A binder for this site on an ABM domain-containing protein from Gammaproteobacteria must suit two kinds of surface. A helical stretch mixes greasy side chains with charged and amide groups, which are costly to bury without a partner, while a neighbouring strand offers backbone groups for hydrogen bonding.

The target sequence is: MIHLIAEIKAASGCEAALEALLKGLLEPTREENGCCQYELFADQQIPGLYIMQEIWCSQETLDQHLVSEHFNHFKLESDRLELVEYVQLRPMNFIG

The starting nanobody sequence is: EVQLVESGGGVVQPGGSLRLSCAASGFTSDIYIGYWYRQAAGIERELIASILSSGITNYVDSVKGRFTISRDNSENTMYLQMNSLRAEDTGLYYCAKLVMEPNPGGPYRLLPTYWGQGTLVTVSS

The two are predicted to dock like this:
């Protein structure tokens, strides 16, 4: 099991556009083999700060996600429109 | 300074072959995902092939079986071998790289995608 927390921060003024692209990832990603959890959260106080909480069956299944059409469409569009200030990825251990 | 430089494009007859190269320089981290995209006139760029640092590859259906993505980590170069070329393969071919930057004592940072300037492939009789 791979537990991953992705923190995604929208560039100033790009919050709504980034949110729409992130929501577009949800259904296609949840349909992938080996996706056990894929849930999007918005911070209650910081506009444009999002968390994607992810569980993958294995590194191989996460790797397949990273080459998927829907993930790469998201990256291409968010880069083209300069929607993202930063993305931080935190691999995690499950402890309870 | 990070740079990607494509080469190997040119004019070829249908059924021919070309090998594209993407030389990377200025990277201080392992490349996480390498990509080849192509763009025909008046159309959005489309992802056609990708390769992870693990060696896992993926292809869109239109090139599967004809194109092969590969890389040589010792030379920091990624390749696209294109066989059985068709007129619809004509376009500007871009390499791209997605880099994960380690942060000592902190989370990994996923950088914006790096792009080359493109190399033109023309398939015509």
């Amino acid at each position: 099991m791979i537990h991953l927390i992705a923190e995604i921060k929208a560039a100033s003024g790009c919050e709504a556009a980034l949110e729409a692209l992130l929501k577009g990832l949800l259904e296609p990603t949840r349909e992938e083999n080996g996706c056990c959890q894929y849930e999007l959260f918005a911070d209650q106080q910081i506009p444009g700060l999002y968390i994607m909480q992810e569980i993958w069956c294995s590194q191989e299944t996460l790797d397949q996600h990273l080459v998927s059409e829907h993930f790469n469409h998201f990256k291409l569009e968010s880069d083209r429109l300069e929607l993202v200030e930063y993305v931080q990825l935190r691999p995690m251990n499950f402890i309870g | 300074e990070v740079q990607l430089v494509e080469s190997g494009g040119g004019v070829v007859q249908p059924g021919g072959s070309l090998r594209l190269s993407c030389a990377a320089s200025g990277f201080t981290s392992d490349i996480y995902i390498g990509y080849w995209y192509r763009q025909a006139a008046g159309i959005e760029r489309e992802l056609i092939a990708s390769i992870l640092s693990s060696g896992i590859t993926n292809y869109v259906d239109s090139v599967k079986g004809r194109f092969t993505i590969s890389r040589d980590n010792s030379e920091n170069t990624m390749y696209l071998q294109m066989n059985s070329l068709r007129a619809e393969d004509t376009g500007l071919y871009y390499c791209a790289k997605l880099v994960m930057e380690p942060n000592p004592g902190g989370p990994y940072r996923l950088l914006p995608t790096y792009w080359g300037q493109g190399t033109l492939v023309t398939v015509s009789s």

All structures and outcomes here come from computation, not measurement. Residues are numbered sequentially along each chain, without an antibody scheme, and belong to the binder unless marked as the target's. Each mutant is made from and compared with the template, the best design so far.

Problem: What does Ile33→Val, a small trim in the binding loop CDR1, do?

Solution: Predicted binding is about the same, and the template stays. Ile33 rests against target Leu66, while the shorter valine only grazes target Leu66 and Val67. The lost carbon seems to contribute little.

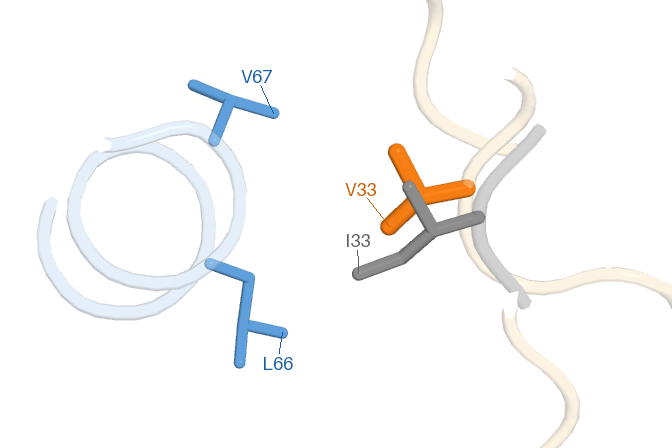
Ile33→Val is shown with the old side chain gray, the new one orange, and target Leu66 and Val67 blue. In every panel, a dashed line is a polar contact in that particular model; the text follows the consensus of the predictions, so the two can differ.

Problem: How does Ser50→Lys in CDR2 fare?

Solution: Predicted affinity is far lower, so serine stays. Ser50 sits against target Val67, and the mutant cannot be placed reliably. A long, charged side chain probably fits poorly where a small one meets a hydrophobic surface.

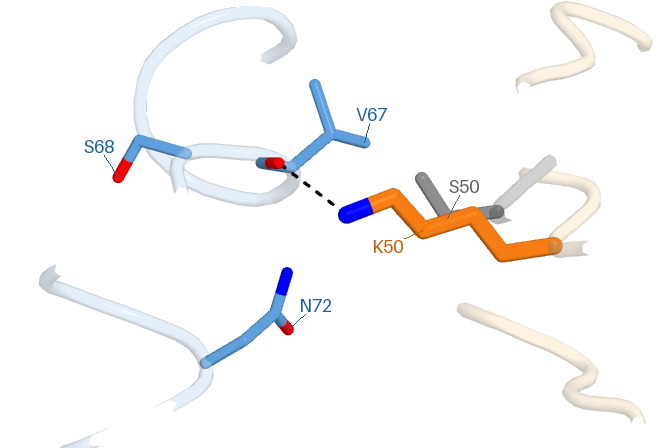
Ser50→Lys is shown with target Val67, Ser68 and Asn72.

Problem: What follows from Thr113→Asp in CDR3?

Solution: The modelled interaction gets much weaker, and the mutant is dropped. Thr113 hydrogen-bonds to target Asp79 through both backbone and side chain. The mutant has no dependable pose, but repulsion between neighbouring carboxylates is a likely cause.

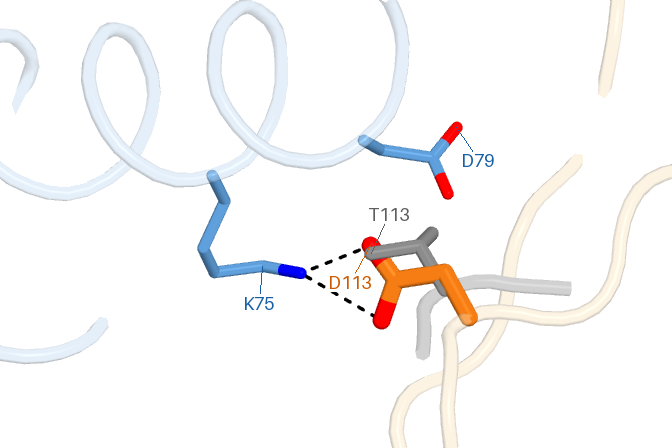
Thr113→Asp is shown with target Lys75 and Asp79.

Problem: What happens with Ile33→Thr in CDR1?

Solution: Predicted binding is weaker, so Ile33 stays against target Leu66. The mutant's placement is uncertain. Threonine resembles the tolerated valine in shape but has a hydroxyl in place of a methyl, which suggests that this position prefers a nonpolar group.

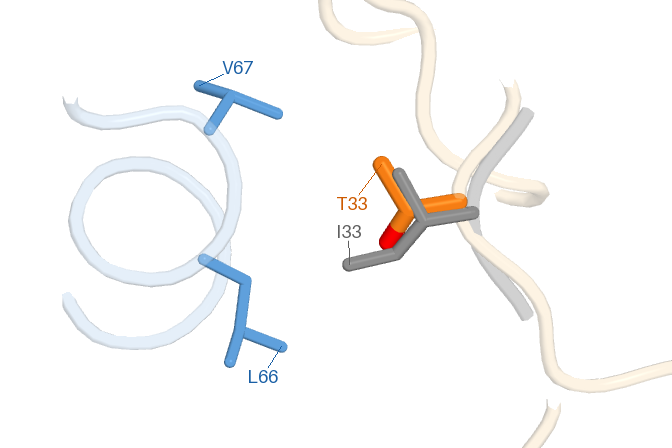
Ile33→Thr is shown with target Leu66 and Val67.

Problem: How does Thr113→Ile in CDR3 compare with the template?

Solution: Predicted affinity is higher, and this mutant becomes the template. Isoleucine gives up the side-chain hydrogen bond to target Asp79, keeps the backbone one, and lies against target Lys75. Packing along lysine's hydrocarbon stem appears to be worth more than the hydroxyl's bond.

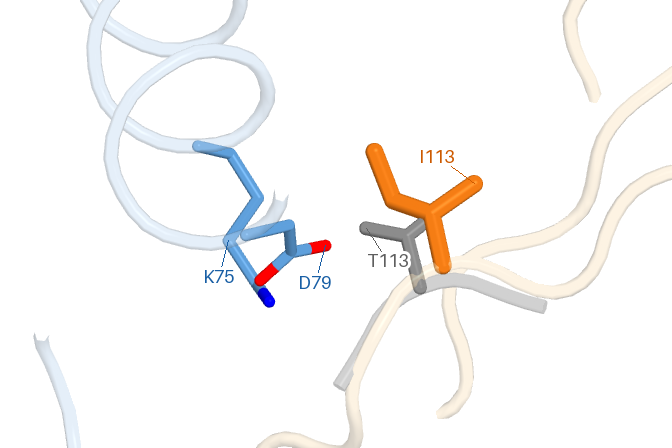
Thr113→Ile is shown with target Lys75 and Asp79.

Problem: What is the effect of Gly105→Asp in CDR3?

Solution: The predicted effect is neutral, and glycine stays. Neither residue holds a steady contact with the target, so the added charge probably remains in water.

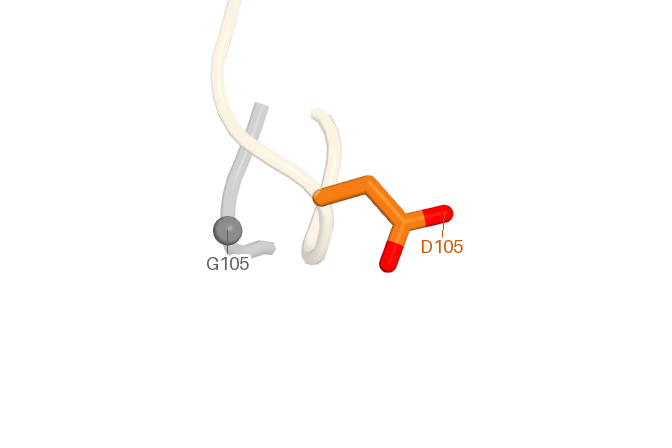
Gly105→Asp is shown, with no target residue near enough to draw.

Problem: What does Leu111→Met in CDR3 do?

Solution: The modelled interaction gets stronger, and Met111 joins the template. Both residues hydrogen-bond to target Lys75 through their backbone. Elsewhere, Met100 and Leu110 gain packing against target Leu89, while Leu98 leaves target Lys75. Flexible, unbranched methionine may help indirectly by letting the loop settle against the strand.

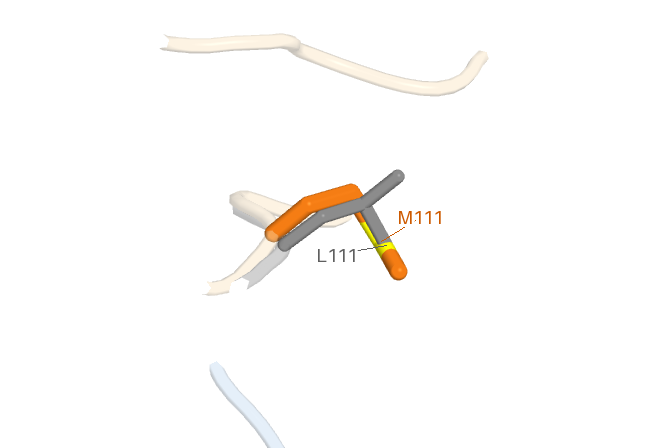
Leu111→Met is shown, with no target residue near enough to draw.

Problem: How does Ile33→Pro/Asn103→Met, in CDR1 and CDR3, fare?

Solution: Predicted binding is far weaker, and neither substitution is kept. In the template, Ile33 touches target Leu66 and Val67, while Asn103 has no lasting contact. The mutant yields no trustworthy pose. Proline may distort CDR1 by constraining its backbone, but its effect cannot be separated from methionine's.

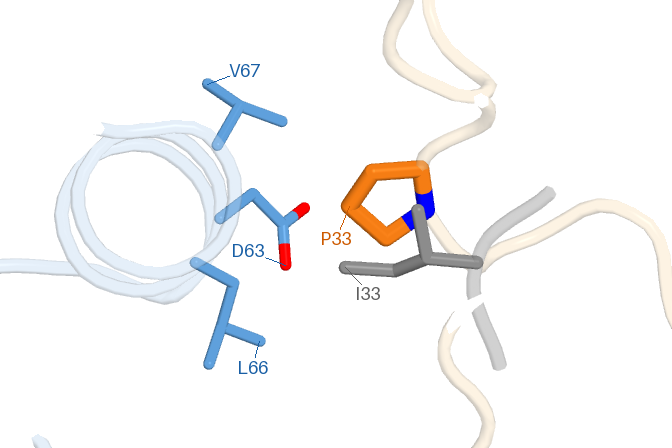
Ile33→Pro is shown with target Asp63, Leu66 and Val67.

Problem: What comes of Tyr32→Phe/Asn58→Arg, in CDR1 and CDR2?

Solution: Predicted affinity is essentially unchanged, and the template stands. Neither ring at position 32 steadily touches the target. Asn58 here hydrogen-bonds to target Gln64, whereas arginine bonds to the backbone of target Val67, and both pack against that valine. Leu98 also regains target Lys75. One polar contact seems to stand in for another.

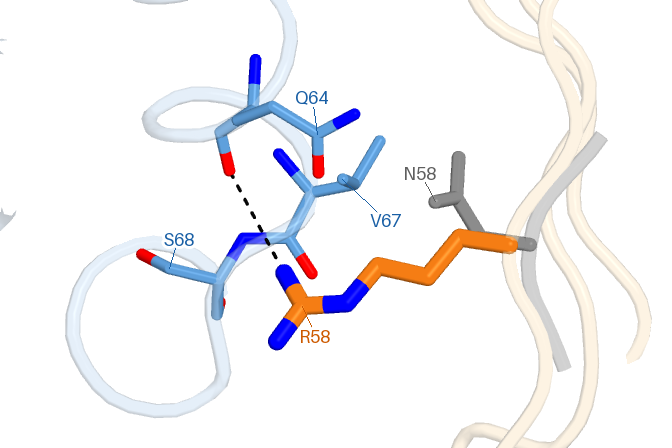
Asn58→Arg is shown with target Gln64, Val67 and Ser68.

Problem: What happens with Arg109→His/Met111→Tyr, both in CDR3?

Solution: The predicted effect is strongly negative, and the pair is dropped. Arg109 only brushes target Val87 and Gln88, while histidine pairs backbones with target Leu89. Tyr111 loses the backbone bond to target Lys75 and leans on target Leu89. Met100 loses that leucine, and Pro107 leaves target Gln88 and Arg90. The new contacts apparently fail to repay those displaced, though neither substitution can be blamed alone.

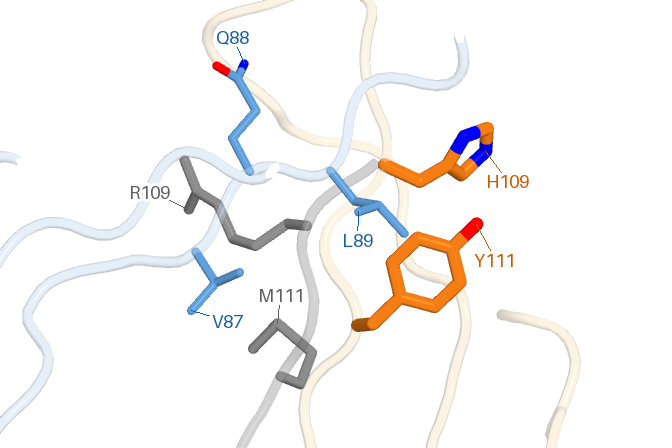
Arg109→His/Met111→Tyr is shown with target Val87, Gln88 and Leu89.

Problem: What follows from Leu52→Val/Thr57→Ala, both in CDR2?

Solution: Predicted binding is stronger, and both enter the template. Val52 keeps leucine's contact with target Asp63 and adds target Leu66. Ala57 skims target Val67, where threonine has no steady contact. Ile33 now meets target Phe71, Ser54 hydrogen-bonds to target Asp63, and Ile56 reaches target Gln64. Together, the smaller side chains may let CDR2 sit closer to the helix.

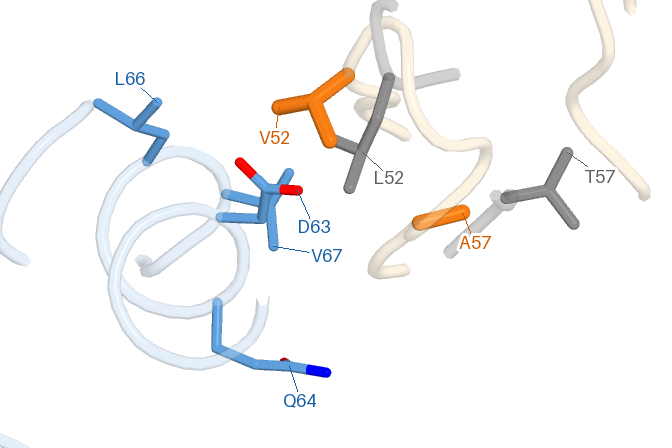
Leu52→Val/Thr57→Ala is shown with target Asp63, Gln64, Leu66 and Val67.

Problem: How does Asn58→Met in CDR2 compare with the template?

Solution: Predicted affinity is lower, so asparagine stays. In this template Asn58 packs against target Val67 and hydrogen-bonds to its backbone. Methionine keeps only the packing, and Ile33, Tyr35 and Val52 lose some of theirs. Since the tolerated arginine mutant also makes that bond, a hydrogen-bond donor seems useful here.

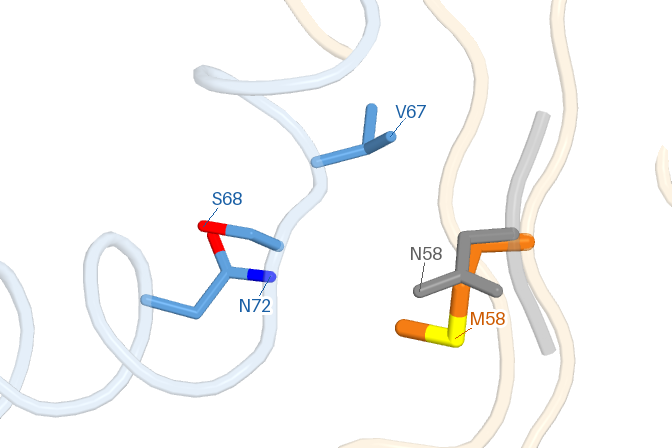
Asn58→Met is shown with target Val67, Ser68 and Asn72.

Problem: What does Tyr108→His in CDR3 do?

Solution: The modelled interaction gets far weaker, and tyrosine is retained. Tyr108 pairs backbones with target Leu89 and lies against target Pro91. Histidine instead contacts target Tyr86 and hydrogen-bonds to target Gln88, while Arg109 replaces Leu110 as backbone partner of target Val87. The larger ring may be what keeps the loop aligned along the strand.

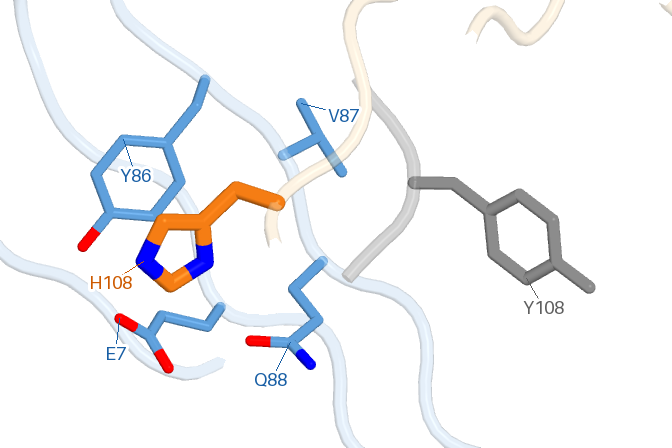
Tyr108→His is shown with target Glu7, Tyr86, Val87 and Gln88, the old binder laid onto the new pose.

Problem: What is the effect of Ser54→Asn/Arg109→Thr, in CDR2 and CDR3?

Solution: Predicted binding holds level, and the template is unchanged. Asn54 loses serine's hydrogen bond to target Asp63, while Thr109, like arginine, only grazes target Val87 and Gln88. Contacts reshuffle along the helix, where gains such as a bond from Tyr37 to target Asn72 may offset the losses.

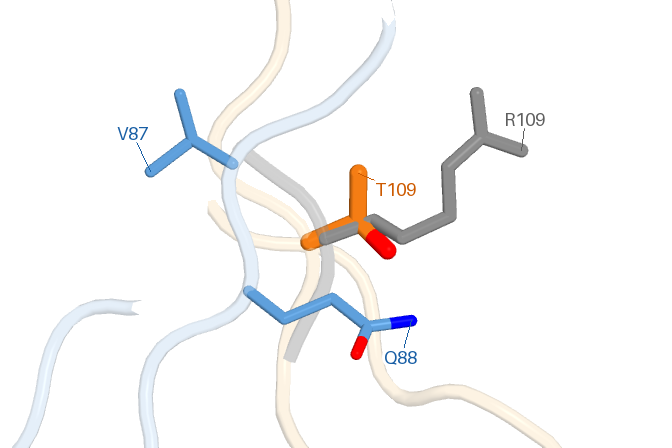
Arg109→Thr is shown with target Val87 and Gln88.

Problem: How does Leu98→Asp/Tyr108→Val, both in CDR3, fare?

Solution: Predicted affinity is much lower, and neither is carried forward. Asp98 trades leucine's packing against target Phe71 and Lys75 for a salt bridge to that lysine. Val108 keeps the backbone bond to target Leu89 but loses target Pro91, and Tyr35 parts from target Asn72. The salt bridge apparently cannot cover these losses, although each substitution's share is unknown.

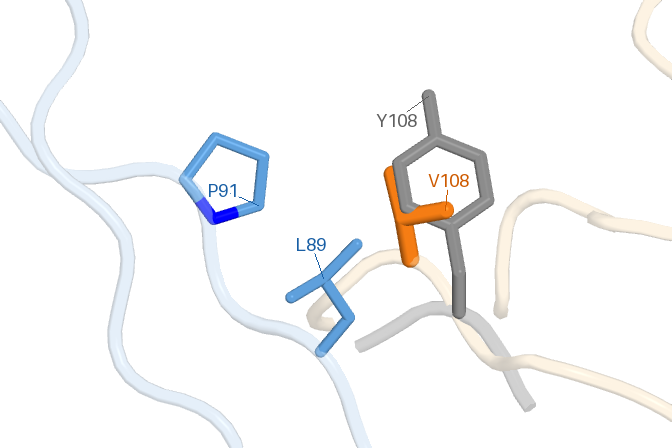
Tyr108→Val is shown with target Leu89 and Pro91.

Problem: What comes of Ile113→Asp in CDR3?

Solution: The predicted effect is large and negative, so isoleucine stays. The packing against target Lys75 and the backbone bond to target Asp79 both vanish, the binder shifts, and Tyr35 loses target Asn72. As with Thr113→Asp, repulsion from target Asp79 is plausible, despite the nearby lysine.

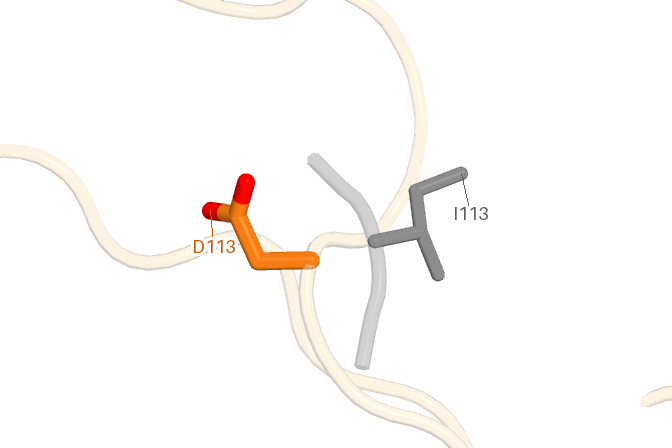
Ile113→Asp is shown with the old binder laid onto the new pose and no target residue near enough to draw.

Problem: What happens with Ile51→Leu/Met100→Thr, in CDR2 and CDR3?

Solution: Predicted binding is much weaker, and the template stands. Position 51 loses a faint contact with target Val67, and position 100 its packing against target Leu89. The binder moves, separating Tyr35 from target Asn72. Threonine may be too short and polar to cover the leucine, but Leu51 could also contribute.

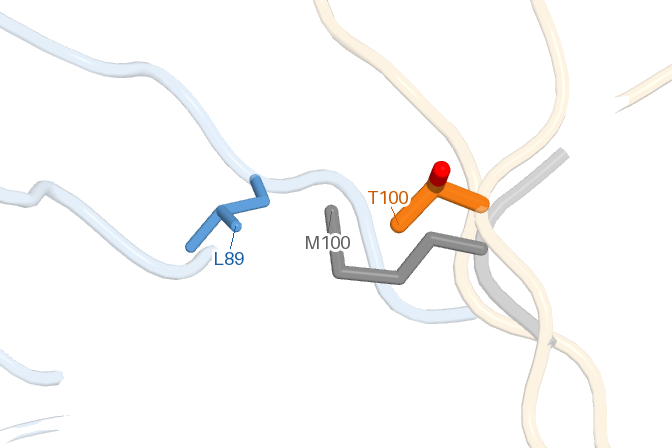
Met100→Thr is shown with target Leu89.

Problem: What follows from Pro107→Ser in CDR3?

Solution: The predicted effect is positive, and Ser107 enters the template. Serine preserves proline's packing against target Gln88 and Arg90 and adds a hydrogen bond to that glutamine. Met100 gains target Leu66, though Ile33, Val52 and Leu110 shed some packing. The new bond, perhaps with a freer backbone, probably explains the gain.

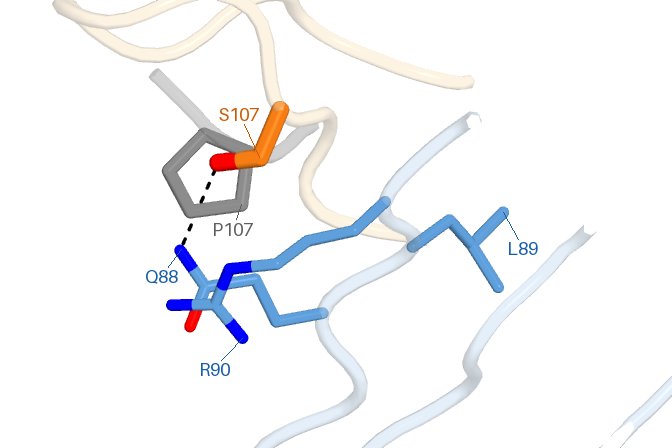
Pro107→Ser is shown with target Gln88, Leu89 and Arg90.

Problem: What does Tyr35→Ala in CDR1 do?

Solution: The modelled interaction gets far weaker, so tyrosine stays. Tyr35 both packs against and hydrogen-bonds to target Asn72. The mutant has no reliable pose, but a lone methyl group is unlikely to do either job.

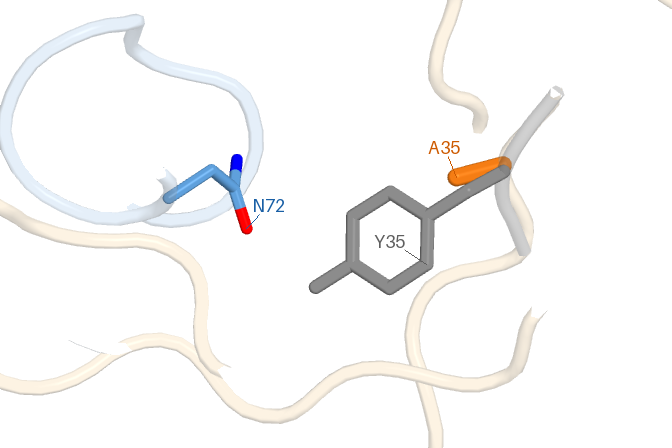
Tyr35→Ala is shown with target Asn72, the mutant laid onto the template's pose.

The best design overall carries Leu52→Val/Thr57→Ala/Pro107→Ser/Leu111→Met/Thr113→Ile. Its predicted binding is far stronger than that of the starting nanobody, and its interface is modelled with confidence.

Its sequence is: EVQLVESGGGVVQPGGSLRLSCAASGFTSDIYIGYWYRQAAGIERELIASIVSSGIANYVDSVKGRFTISRDNSENTMYLQMNSLRAEDTGLYYCAKLVMEPNPGGSYRLMPIYWGQGTLVTVSS

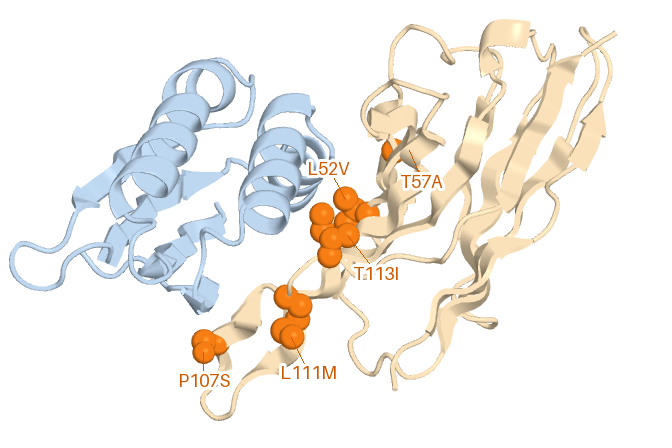
The final complex is shown with the target pale blue, the binder pale orange, and side chains that differ from the start as orange spheres.

Along the target's strand, the predictions favor a CDR3 whose Tyr108 and Leu110 pair backbones with target Leu89 and Val87, respectively. They prefer tyrosine at 108 against target Pro91, a small hydrogen-bonding residue at 107 beside target Gln88, and methionine at 111. Hydrophobic Leu98 and Met100 also appear useful, though the evidence comes from paired substitutions.

Along the helical surface, they favor Tyr35 against target Asn72, a nonpolar branched residue at 33, a small residue at 50, a hydrogen-bond donor at 58, the compact pair Val52 and Ala57, and isoleucine at 113 against target Lys75. They disfavor aspartate at 113 near target Asp79, lysine at 50, threonine at 33, and substitutions that remove the ring at 35 or slide CDR3 out of alignment with the strand.